Mutating a minibinder against a flavin reductase-like protein

The starting design is a 94-residue minibinder that rests its second and third helices, with their neighboring loops, against a flavin reductase-like domain-containing protein from Sphingomonadaceae.

Target sequence: MFRQSMRRLASSVSVVACLADGEWVGMSATSVTSLTMDPPALLVCVNKQASMAAHLTLGMHFSVNLLNREHEGLSAAFGSSKLRAERFKDGGWAAGSSGVPVMGEALAAIECTVDKMVEYGSHVIVIGRVEEVRMGNEAHPLVYFDGKYR

Starting binder: GEAEVERFLEQFDPSVRFTFRNILASPRRGPKALARFLRFLPEDYGGISPENQARFLQLFREAHPEAAEEARRAVRERLAPRQSPAELAEILRQ

The binder's second helix lies across the target's Ala53 to Leu58 and reaches the strand carrying Met117 and Glu119. Its third helix meets the target's Asp21, His55 and Thr57 to Gly59. Every structure and outcome here is computed, with no affinity measurement behind it. Each trial makes one mutation in the parent sequence, meaning the best design so far.

The first trial is P14I. The binder's Pro14 opens the second helix and has no steady contact with the target. When isoleucine is introduced, predicted binding declines, and the complex has no dependable pose. Proline suits the first turn of a helix, so its value may be structural. Pro14 stays.

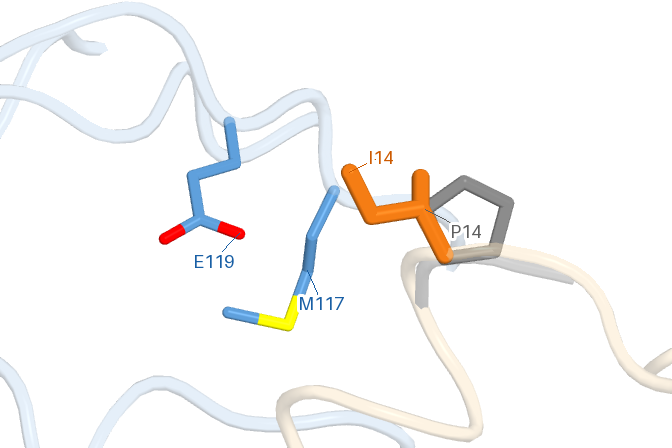
P14I near the target's Met117 and Glu119, with the old side chain gray, the new one orange and target residues blue. Each close-up shows one of several predicted models, with close polar atoms joined by dashes; only those that persist from model to model count as bonds in the text.

R36N changes a third-helix arginine that hydrogen bonds to the target's Thr57. The mutant should bind less avidly than the parent sequence. Its placement is uncertain, but asparagine is probably too short to reach the same partner. Arg36 is kept.

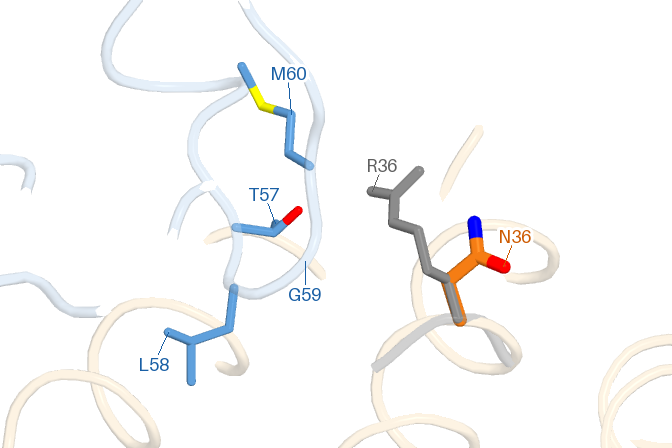
R36N laid onto the parent's pose, beside the target's Thr57 to Met60.

D13L replaces a loop aspartate that forms a salt bridge with the target's Lys116. The predicted consequence is weakened binding, with no reliable pose. Leucine cannot pair with lysine or cap the following helix as aspartate can, and either loss could matter. Asp13 remains.

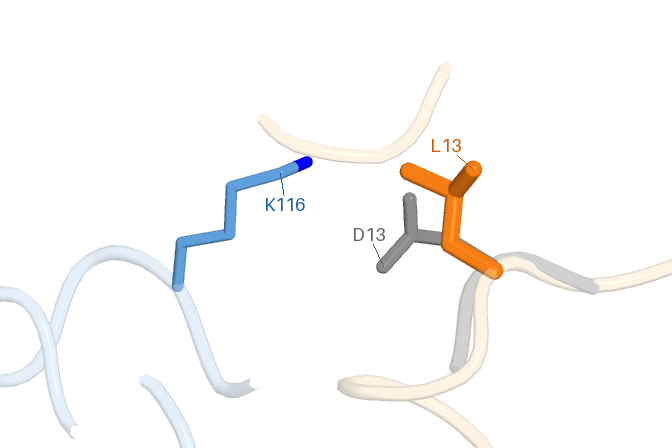
D13L laid onto the parent's pose, beside the target's Lys116.

N22V alters a second-helix asparagine that rests on the target's Ala54 and hydrogen bonds to the backbone of Ala53 and Leu56. In this binder, valine has essentially no effect on predicted binding. Its side chain cannot make those bonds, and without a trustworthy pose the tie is unexplained. The parent sequence keeps Asn22.

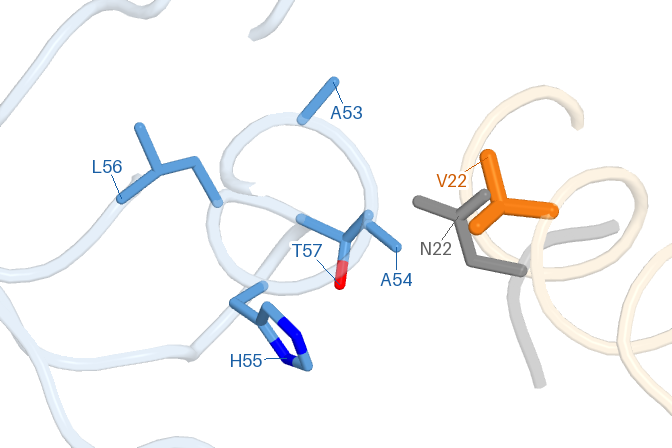
N22V beside the target's Ala53 to Thr57.

T19S removes a methyl group from the second helix, where Thr19 sits against the target's Thr57 and hydrogen bonds to the Leu58 backbone. With serine in place, predicted binding improves greatly. Ser19 keeps both contacts and also packs against Leu58. Elsewhere, the binder's Ile23, Arg36 and Phe37 gain contact with the target's Thr57, Met60 and Leu58, respectively. The smaller side chain seems to let both helices settle closer. This becomes the parent sequence.

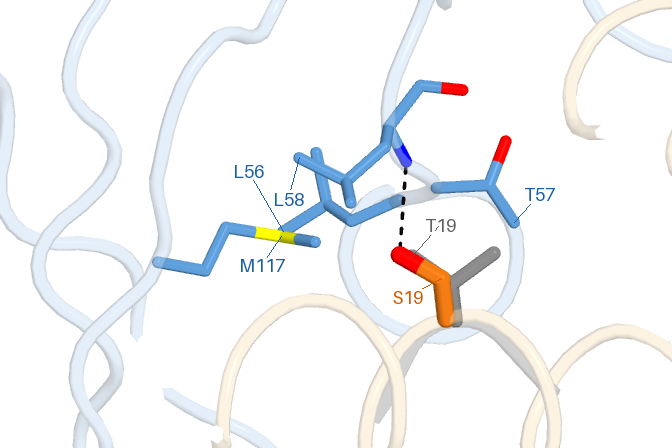
T19S among the target's Leu56, Thr57, Leu58 and Met117.

F18E puts an acid in the second helix, where Phe18 lies on the target's Met117 and Glu119. The mutant should bind far less avidly than the parent. No convincing pose emerges. The likely cost is twofold: a hydrophobic cover for Met117 disappears, and a negative charge arrives beside Glu119. Phe18 is retained.

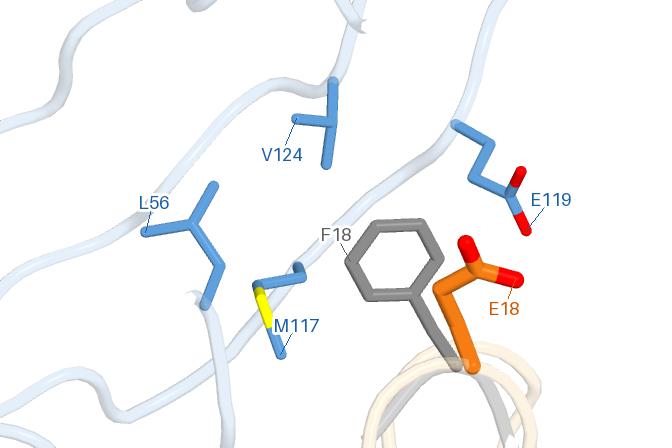
F18E laid onto the parent's pose, near the target's Leu56, Met117, Glu119 and Val124.

F37M swaps out a third-helix ring that leans on the target's Leu58. The expected consequence is strengthened binding. Met37 only grazes Leu58, while the binder's Arg28 now packs against the target's Asp21. A flexible side chain may let the helices fit together more comfortably, though the contacts leave the gain largely unexplained. Met37 joins Ser19 in the parent sequence.

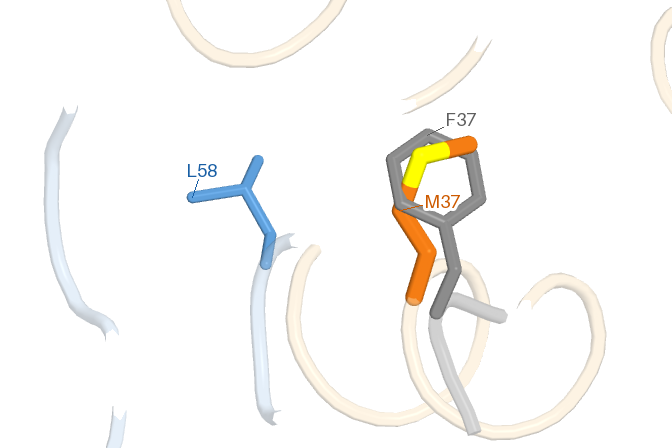
F37M next to the target's Leu58.

R29V shortens a third-helix arginine that lies against the target's Asp21 and His55 and hydrogen bonds to the latter. This mutation severely impairs predicted binding. Valine still touches both residues but loses the hydrogen bond, and the binder's Asn22 lets go of the target's Ala53, Ala54 and Leu56. A new bond from the binder's Arg36 to the target's His61 does not compensate. Arg29 appears to steady this whole edge, and it stays.

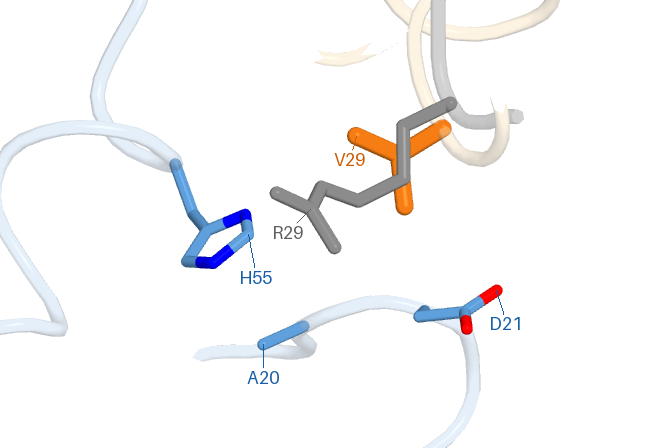
R29V near the target's Ala20, Asp21 and His55.

S19T restores the original threonine, now with Met37 present. The binder's Ser19 packs against the target's Thr57 and Leu58 and bonds to the Leu58 backbone. When the methyl group returns, predicted binding falls sharply. Thr19 makes the same contacts, but the binder's Ile23 leaves the target's Thr57, and Arg28 stops packing against Asp21. The extra bulk probably props the surfaces apart, at the neighbors' expense. Serine is kept.

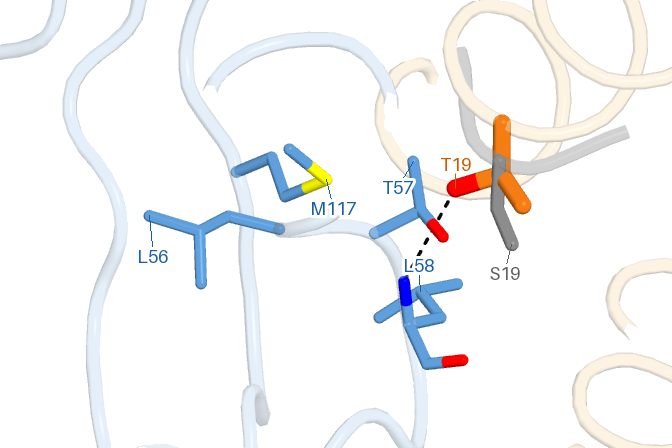
S19T among the target's Leu56, Thr57, Leu58 and Met117.

R21A trims a second-helix arginine that only brushes the target's Glu119. The mutant should bind much less avidly than the parent. Ala21 has no lasting target contact, the binder's Asn22 loses its bonds to the target backbone, and Ile23 slips off the target's Thr57. Even a loosely held positive charge near Glu119 may help position the helix. Arg21 remains.

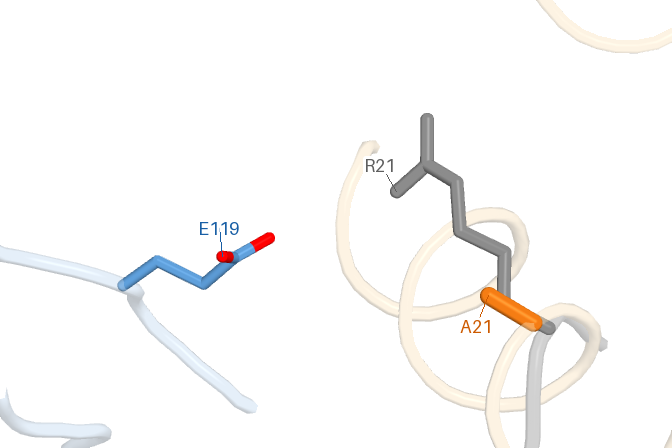
R21A opposite the target's Glu119.

S19M places a long, nonpolar side chain where the binder's serine meets the target's Thr57 and Leu58. The predicted consequence is greatly weakened binding, and the pose becomes uncertain. Methionine lacks a hydroxyl, but threonine has one and also fares poorly, so crowding is the simplest explanation for both. Ser19 stays.

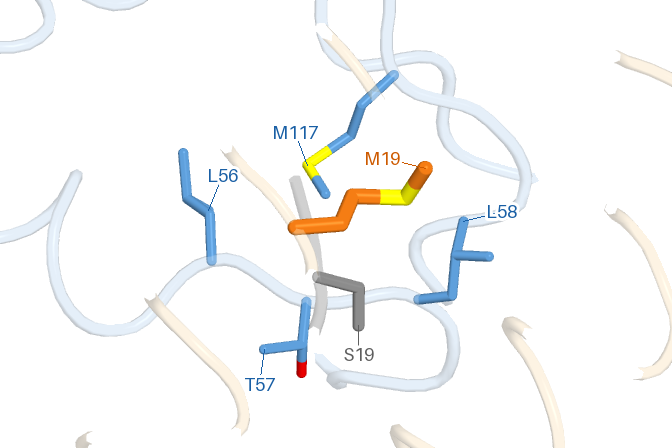
S19M among the target's Leu56, Thr57, Leu58 and Met117.

R28W changes a loop arginine that packs against the target's Asp21 and forms a salt bridge with it. Tryptophan strongly impairs predicted binding and leaves no dependable pose. A bulky, neutral ring is presumably a poor partner for that carboxylate. The parent sequence keeps Arg28.

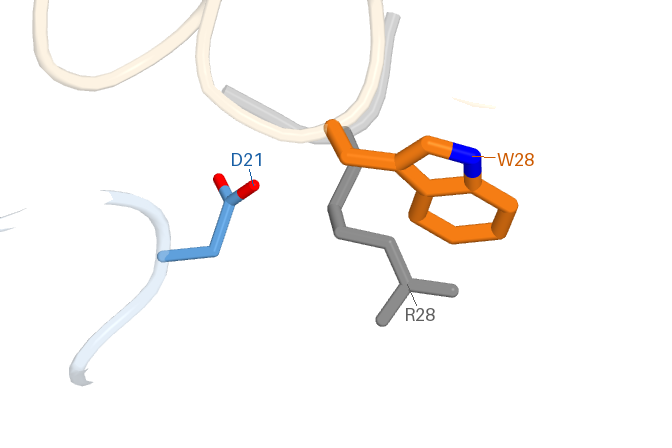
R28W beside the target's Asp21.

F40N replaces a third-helix ring that spans the target's Leu58, Gly59, Thr113 and Asp115. When asparagine is introduced, predicted binding declines. Asn40 reaches only Gly59, and the binder's Tyr45 comes off Leu58. The binder's Asp44 escapes the like charge of the target's Asp115 but loses its salt bridge to Arg129, while the binder's Arg29 gains one with Asp21. A small polar group apparently cannot fill this broad patch, so Phe40 is retained.

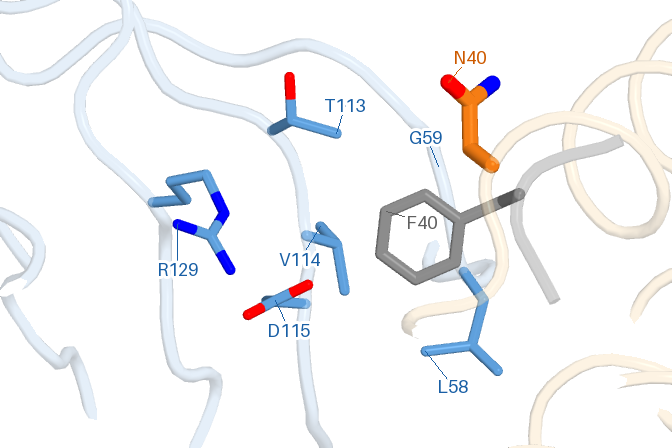
F40N near the target's Leu58, Gly59, Thr113 to Asp115, and Arg129.

P42M changes a third-helix proline that makes no steady contact with the target. The mutant should bind more avidly than the parent. Met42 also stays clear of the target, but the binder's Arg29 gains a salt bridge with Asp21, and Asp44 no longer sits close to the target's Asp115. Removing proline may relax the helix enough to ease that repulsion. Met42 is carried forward with Ser19 and Met37.

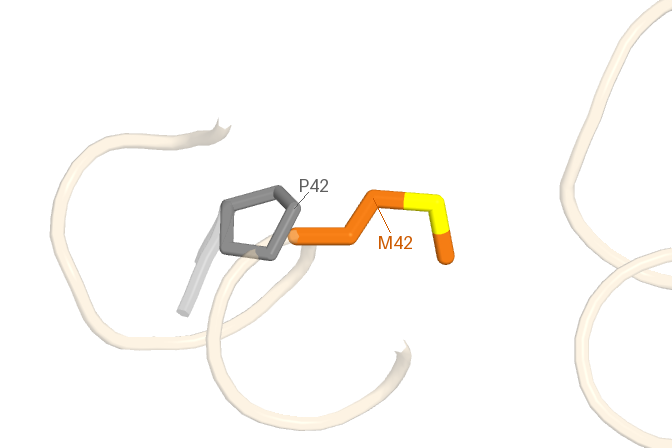
P42M, with no target residue close enough to be drawn.

L24R adds a charge to the second helix at a leucine with no regular target contact. The expected consequence is weakened binding. Arg24 finds no partner either. Although the binder's Arg36 gains a bond to the target's His61, its Asn22 loses its bonds to the target backbone and Arg29 its salt bridge. Leucine may support the binder's own packing, and it is kept.

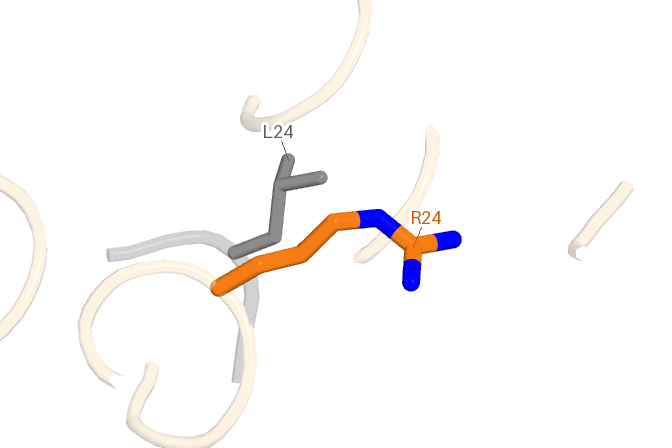
L24R, with no target residue near enough to appear.

P14E puts glutamate at the start of the second helix, where Pro14 has no steady hold on the target. The mutation impairs predicted binding. Glu14 does pack against the target's Val118 and bond to the Glu119 backbone, but the binder's Asn22 loses its backbone bonds and Ile23 leaves the target's Thr57. Together with the isoleucine result, this suggests that proline sets the helix in a useful position. Pro14 remains.

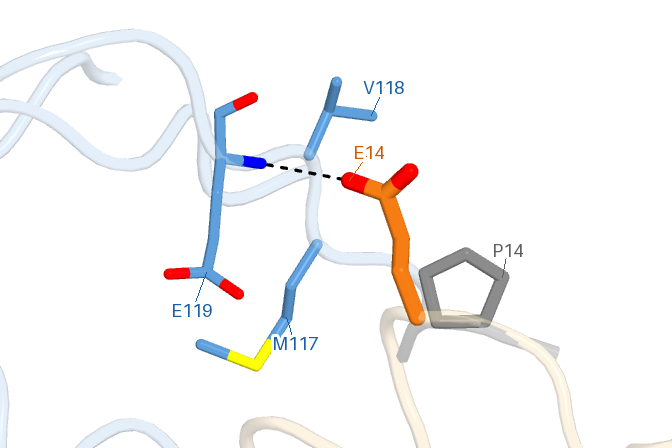
P14E beside the target's Met117, Val118 and Glu119.

Y45R replaces a loop tyrosine that rests on the target's Leu58 and hydrogen bonds to the Asp115 backbone. With arginine there, predicted binding drops steeply. Arg45 trades both contacts for a salt bridge with Asp115. The binder's Arg21 also gains a bridge to the target's Glu119, while Arg29 loses its own to Asp21. Exposed charge pairs probably cannot repay the loss of a ring covering Leu58. Tyr45 stays.

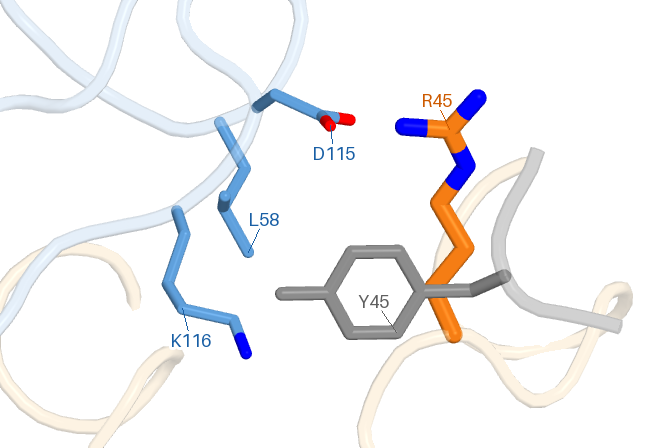
Y45R near the target's Leu58, Asp115 and Lys116.

The best design overall carries T19S, F37M and P42M. It is predicted to bind far better than the starting design, and its interface is modelled with confidence.

Final binder: GEAEVERFLEQFDPSVRFSFRNILASPRRGPKALARMLRFLMEDYGGISPENQARFLQLFREAHPEAAEEARRAVRERLAPRQSPAELAEILRQ

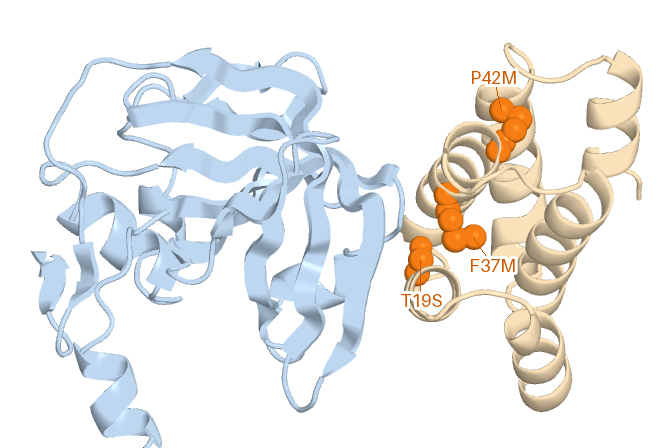
The final complex, with the target pale blue, the binder pale orange and the side chains that differ from the start as orange spheres.

The predictions favor a binder that closes snugly around the target's Thr57 and Leu58. That calls for a small serine at binder position 19, bonded to the Leu58 backbone, with Ser15, Val16 and Ile23 packed nearby. Aromatic rings suit positions 40 and 45, over Leu58 and the strand around Asp115, and position 18, over Met117.

Around this center, the predictions prefer arginines at binder positions 28 and 29 for the target's Asp21 and His55, at 21 near Glu119, and at 36 for Thr57. Aspartate suits position 13, which starts out paired with the target's Lys116, and Asp44 pairs with its Arg129. The binder's Asn22 bonds to the target backbone, although the tie with valine leaves its importance open. Away from direct contact, the models favor Pro14, Leu24, Met37 and Met42. They disfavor extra bulk at position 19, polar replacements for the interface rings, and new contacts that come at the cost of the surrounding fit.